# Reading the interface of a minibinder against an Erwiniaceae carrier domain

The starting design was a helical minibinder of 89 residues that sat with its third and fourth helices against a carrier domain-containing protein from Erwiniaceae. The target sequence may represent just one domain of that protein.

Target: MPQQSRTYLQSAIISAVSKVKSLSITGIATESDLVYDLNMDSLELQEMVIMLEEDYGITIQDQDLVEVRTISQLIERWYQRRGMMLSSVE

Starting binder: NLKILSVEELEELMKELSKKLDKKIKKFLKRLKKFVKEGKPLEEFRELFPEVEEEMQKSGISKEEQALIYKVFRQAILLVKKREKKKKQ

In silico complex, binder last:
Amino acid sequence: MPQQSRTYLQSAIISAVSKVKSLSITGIATESDLVYDLNMDSLELQEMVIMLEEDYGITIQDQDLVEVRTISQLIERWYQRRGMMLSSVE
Amino acid sequence: NLKILSVEELEELMKELSKKLDKKIKKFLKRLKKFVKEGKPLEEFRELFPEVEEEMQKSGISKEEQALIYKVFRQAILLVKKREKKKKQ
Repeated sequence: MPQQSRTYLQSAIISAVSKVKSLSITGIATESDLVYDLNMDSLELQEMVIMLEEDYGITIQDQDLVEVRTISQLIERWYQRRGMMLSSVE
Repeated sequence: NLKILSVEELEELMKELSKKLDKKIKKFLKRLKKFVKEGKPLEEFRELFPEVEEEMQKSGISKEEQALIYKVFRQAILLVKKREKKKKQ
């Protein structure tokens, strides 16, 4: 629970992108387009998703990956789905 | 959580996806299957997907279909990564 704060999620995604692209974390803005600004191809996007799940315990849905372009948008979708998922477990 | 599909399970997923997709994407799935079965290294996969991205944009496939293609691609990546780890052991 505490490891799932917005700050943690943002740091995890930035770290994953940094490792996949071999970029400095200071070169990764949350508003940057993952594809057009950061030049991530589909292989790199999938490597990011794999790393987030394996190393950080964060699950990214494929639908969200297709629909969003920026780290900020991905964070917003993750929270929206987490809220929906918790509601459906009842 | 990261269940890695077998080659056979991946082939079943590709077969189901092929029933739903444009003929142009079927060619990509066939090439991807060949890459996985032939043991191609992960770096060669980088060159496949730009062609598929262009095809998806031009063909107007739905976001749902794109998500399924991403799922197939991720599973292929996981299989190739697993195979590469075995070779280094």

No binding measurements support what follows; the structures and outcomes are all predictions.

On binder helix 3, R46 formed salt bridges with the target's D41, E44 and E47, while L42 lay against target L43, and F49 and E53 met target S42. Helix 4 ran from target V66 across to I50. Midway along it, R74 hydrogen-bonded to target Q46 and paired with target D62.

Each variant was made from the running best and compared with it. All changes were in the binder.

## The end of helix 4 and the supporting scaffold

Variant 1 was K81E, at a helix 4 lysine that only grazed target E47. The predicted effect was negative, and the binder could no longer be placed reliably. A carboxylate beside E47 probably introduced repulsion.

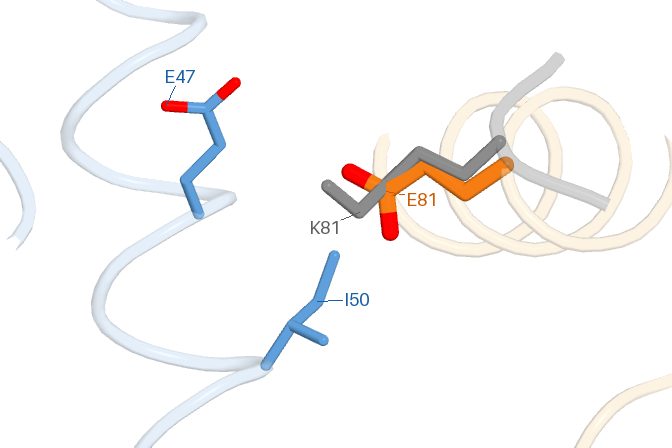
K81E near target E47 and I50, with the old side chain in gray, the new one in orange and target residues in blue. In every panel, a dashed line is a polar contact in that particular model; the text counts only contacts that most of the models share.

Variant 2, I25S, replaced a helix 2 isoleucine that had no lasting contact with the target. It was less likely to bind, by the model, and no dependable arrangement emerged. Trading a hydrophobic side chain for a small polar one may have loosened the binder's fold.

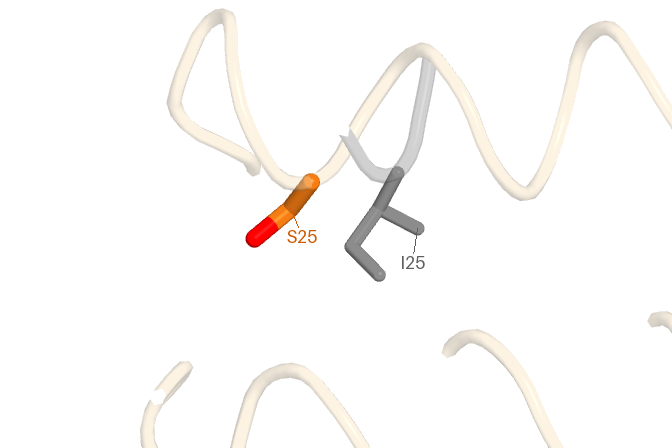
I25S laid onto the earlier design's pose, with no target residue close enough to draw.

Variant 3 combined K3R and L21A, at loop positions that did not engage the target. The modelled interaction got stronger, making this the running best. Neither new residue made a steady contact, so the interface did not explain the gain.

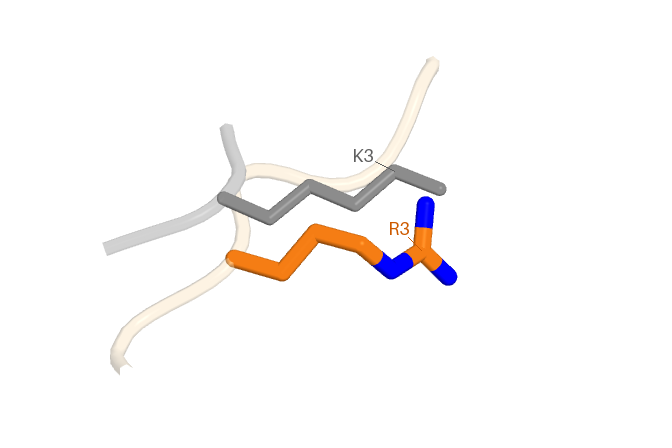
K3R, with no target residue in drawing range.

## Helix 4 and its surroundings

Variant 4 paired R31L, off the interface in helix 2, with K71H, where the lysine brushed target D62. The predicted effect was strongly negative. H71 still brushed D62 and L31 made no steady contact, leaving the cause unclear.

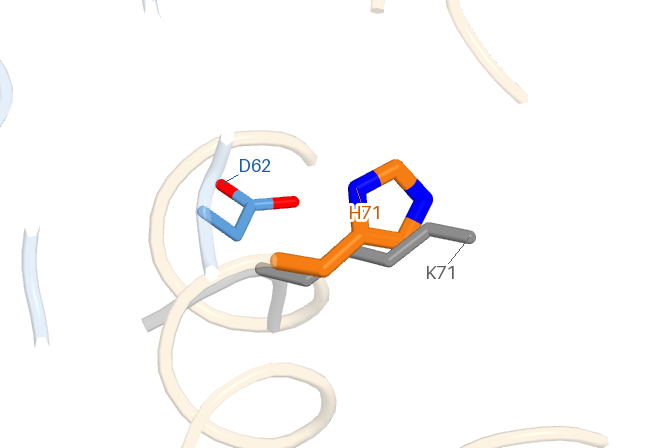
K71H beside target D62.

Variant 5 made F73R and R74L in the middle of helix 4. F73 had rested on target S42 and Q46, while R74 had linked target Q46 and D62 and lain across V49 and I50. The modelled interaction got much weaker, with no trustworthy placement. Leucine cannot make arginine's polar bonds, and a charge at 73 may have fitted poorly, but the two effects were not separated.

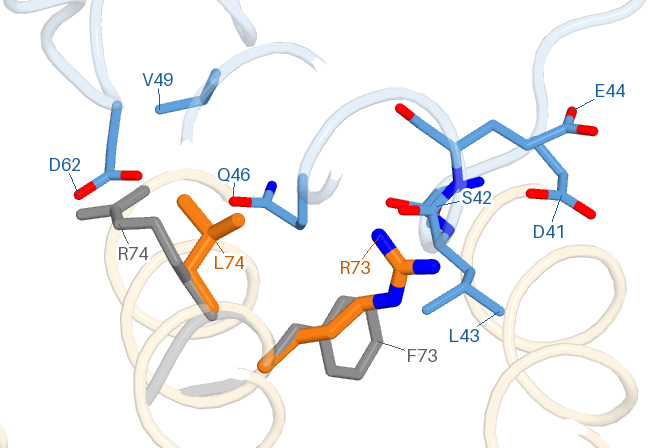
F73R and R74L laid onto the earlier pose, among target residues including S42, Q46, V49 and D62.

In variant 6, K63P replaced a lysine early in helix 4 that leaned on target V66 and E67. This design was far less likely to bind, by the model. Proline hardly reached either residue, although binder K71 settled against target D62. Lost packing or proline's backbone constraint may have been costly in this background.

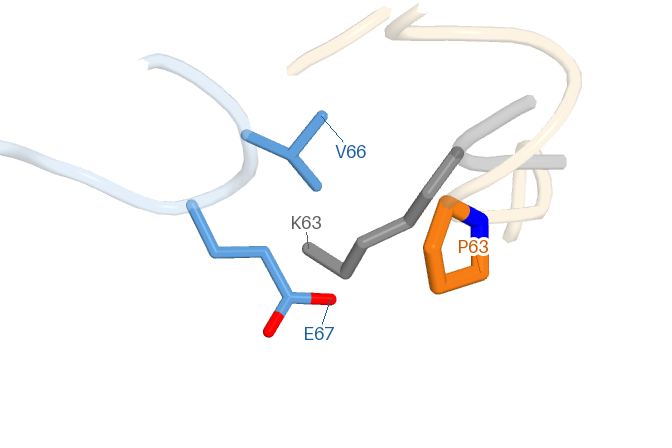
K63P next to target V66 and E67.

Variant 7, E64S, altered the neighbouring glutamate, which had no consistent target partner. The modelled interaction weakened. Serine had no partner either, so its lower helix propensity is only a possible explanation.

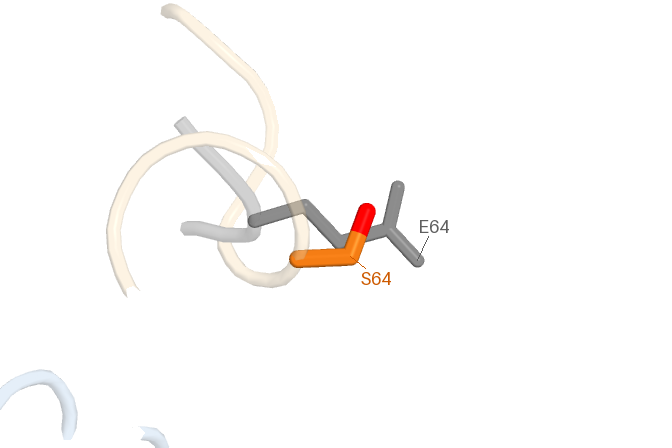
E64S, with no target residue near enough to show.

## Helix 3 beside target D41 and S42

Variant 8 introduced P50N at a helix 3 proline with no steady hold on the target. The predicted effect was large and positive, and this became the running best. N50 nestled against target D41, hydrogen-bonding to it and to the backbone of S42. Elsewhere, binder K81 gained a salt bridge to target E47, while F49 left target S42. Asparagine's amide offers hydrogen bonds that proline's ring cannot, which probably suited this polar spot. Removing a proline may also have relaxed the helix.

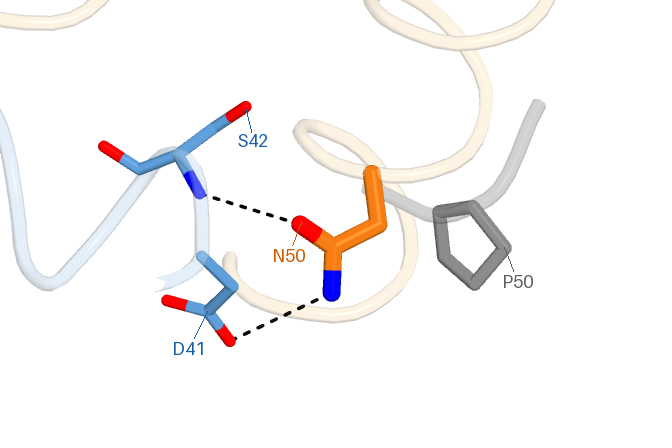
P50N with target D41 and S42.

## Helix 4 across target Q46, D62 and V66

Variant 9 carried E38A, K63P, K71H and F73M. E38 had been off the interface, K63 had touched target V66 and formed a salt bridge with E67, K71 had skimmed target D62, and F73 had covered target S42 and Q46. The combination was more likely to bind, by the model, and all four changes entered the running best.

M73 touched only Q46, P63 and H71 made glancing contacts, A38 made no steady one, and binder R74 gained packing against target V49. No single change can take the credit. K63P had hurt alone and K71H had been in a losing pair, so either their effects depended on context or the other changes outweighed them.

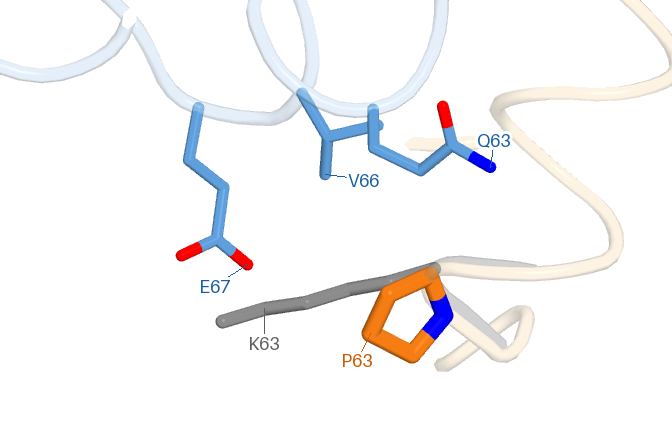
K63P with target Q63, V66 and E67.

Variant 10 was R74W, replacing the arginine that bonded to target Q46 and D62 and lay over V49 and I50. The modelled interaction became far weaker, and the binder's position was uncertain. Arginine combines a flexible, partly nonpolar stem with a charged tip. A rigid, neutral indole probably could not serve both the hydrophobic patch and the aspartate.

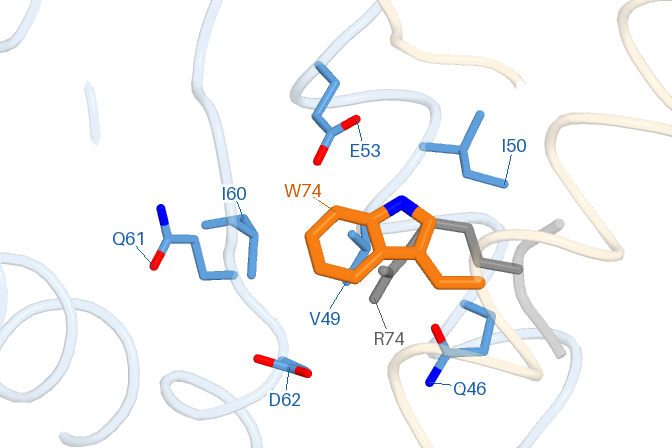
R74W among target residues including Q46, V49, I50 and D62.

Variant 11 joined A67L with K81H. The alanine had fitted against target D62 and Q63, and the lysine had paired with target E47. A strongly negative predicted effect followed. L67 kept the same neighbours, but binder Q66 lost target V66 and binder Y70 lost target L65, while H81 scarcely reached E47. The leucine may have wedged one end of the helix away as the mostly neutral histidine gave up the salt bridge at the other.

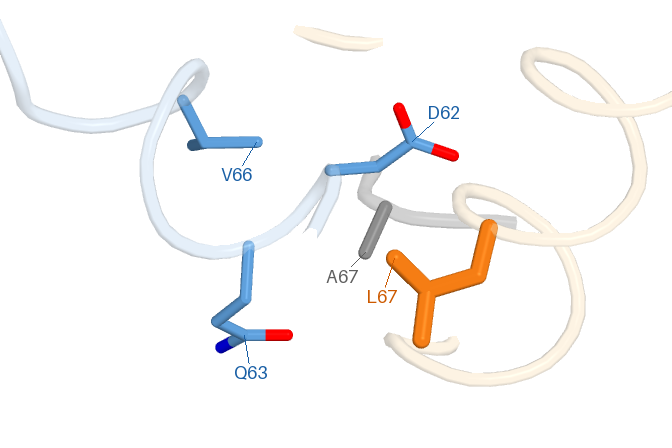
A67L against target D62, Q63 and V66.

## The face shared by helices 3 and 4

Variant 12 brought together R46E, F49L, Y70F and R74E. R46 had paired with target D41 and E44, and R74 with target D62. F49 had contacted target L43, and Y70 target L65 and V66. By the model, binding was much less likely, and no reliable complex formed. Reversing two charges opposite acidic residues is the likeliest reason, though the aromatic changes may have contributed.

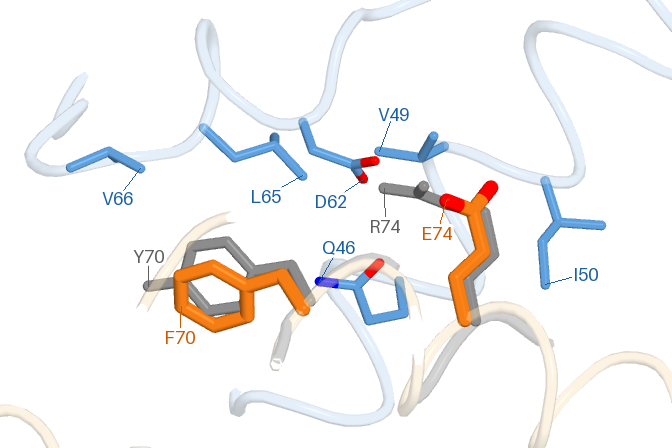
R74E and Y70F laid onto the earlier pose, near target residues including Q46, D62, L65 and V66.

Variant 13, E53D, shortened a helix 3 glutamate that just reached target S42. The predicted effect was about neutral, so the running best stayed. D53 sat against S42 and hydrogen-bonded to it, and binder N50 gained a bond there too. Such bonds may do little more than replace bonds to water.

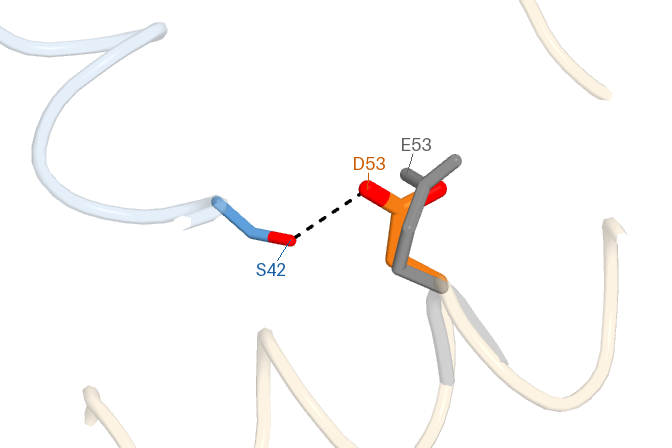
E53D beside target S42.

Variant 14 combined R46F and Y70F. Besides its salt bridges to target D41 and E44, R46 had lain on L43, while Y70 had covered target L65 and V66. The modelled interaction weakened sharply, leaving no convincing placement. Losing the salt bridges is a plausible cause, but the tyrosine hydroxyl went too, and neither change was tried alone.

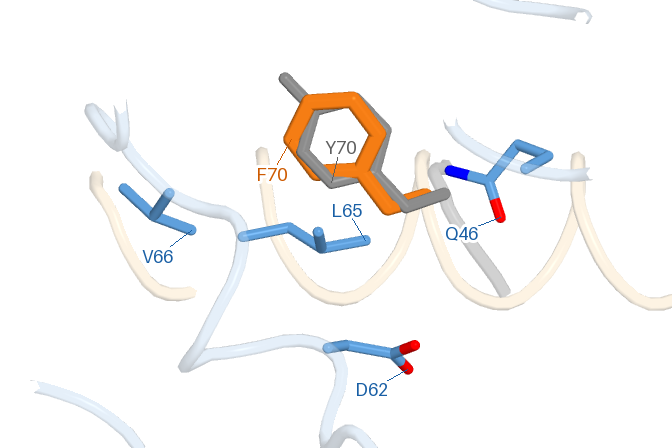
Y70F with target Q46, D62, L65 and V66.

Variant 15 made Q75N, at a helix 4 position with no regular target contact. It was about as likely to bind, by the model, and was not kept. Asparagine also stayed clear of the target, consistent with a mild swap outside the interface.

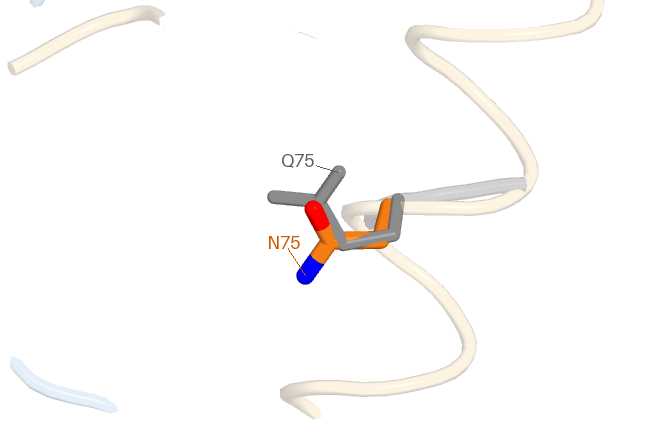
Q75N, with no target residue close enough to include.

Variant 16 contained R31K, E53D, H71K and I77V. R31 had no steady partner, binder E53 and H71 lightly touched target S42 and D62 respectively, and I77 spanned target L43, Q46 and I50. The modelled interaction was essentially unchanged, and the running best stood. D53 and N50 again bonded to S42, V77 retained only I50, and the lysines added no contacts. These conservative changes may each have mattered little, or small effects may have cancelled.

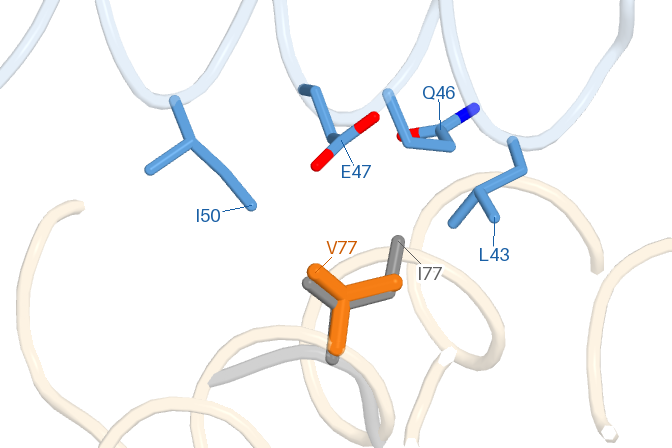
I77V facing target L43, Q46, E47 and I50.

Variant 17 comprised F49W, E53D, M73L and L78M. The old residues had met target L43, S42 (marginally), Q46 and I50, respectively. The predicted effect was heavily negative, and the binder found no well-defined position. Since E53D had been neutral alone, the hydrophobic swaps are the likelier cause, perhaps because their shapes no longer matched the surface.

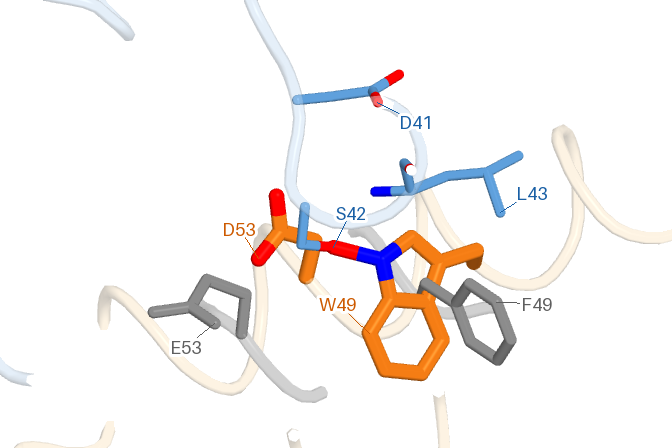
F49W and E53D near target D41, S42 and L43.

## The binder's N-terminal region and the contact at target Q46

Variant 18, I4V, trimmed a loop residue that did not engage the target. The modelled interaction held about level, and the change was not carried forward. Valine made no steady contact either, so the missing methyl group probably mattered little.

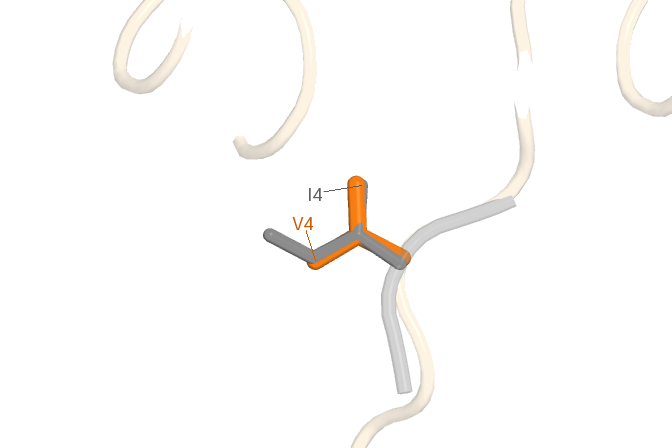
I4V, with no target residue near enough to draw.

Variant 19 paired K19A, off the interface in helix 1, with M73F, where methionine rested on target Q46. The design was less likely to bind, by the model. F73 regained target S42 alongside Q46, and A19 had no steady contact. Together with variant 9, this hints that flexible methionine suited the site better, but both comparisons included other changes.

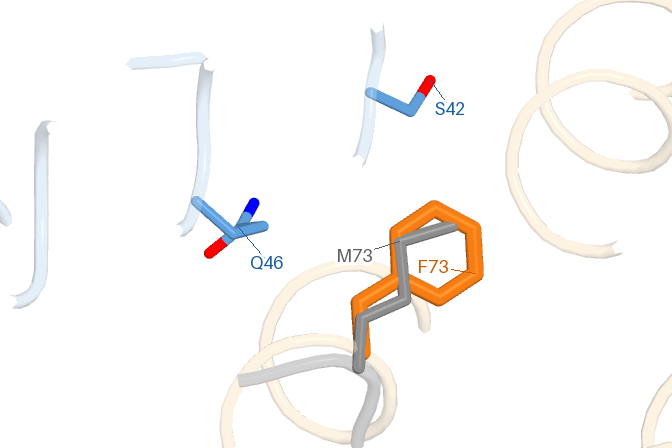
M73F beside target S42 and Q46.

## The whole interface

The best design overall was variant 9, which carried K3R, L21A, E38A, P50N, K63P, K71H and F73M. It was far more likely to bind than the start, by the model, and its interface was predicted with confidence.

Final binder: NLRILSVEELEELMKELSKKADKKIKKFLKRLKKFVKAGKPLEEFRELFNEVEEEMQKSGISPEEQALIYHVMRQAILLVKKREKKKKQ

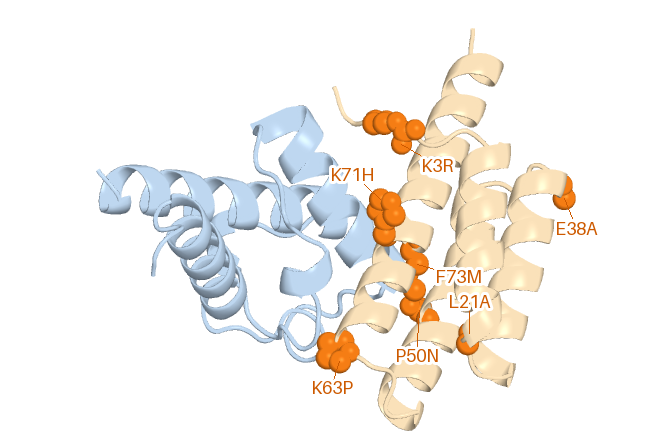
The final complex, with the target in pale blue, the binder in pale orange and side chains that differ from the start as orange spheres.

The predictions favored positive charges opposite this target's acidic residues: binder R46 at D41 and E44, R74 at D62, and K81 at E47. The evidence was clearest for R74, which also engaged target Q46, V49 and I50. At binder position 50 they favored asparagine, hydrogen-bonding to target D41 and the S42 backbone.

Between these polar anchors, the preferred design had closely fitting nonpolar contacts. Binder L42 and F49 lay on target L43, M73 on Q46, I77 and L78 on I50, and Y70 on L65 and V66, with a small alanine at 67 against target D62 and Q63.

The predictions argued against acids facing the target's acids and against replacing either interface arginine. More tentatively, they disfavored extra bulk at binder positions 49 and 67, which was only tried alongside other changes. Away from the interface, they tolerated conservative swaps at 4 and 75 but disfavored serine at the helical positions 25 and 64.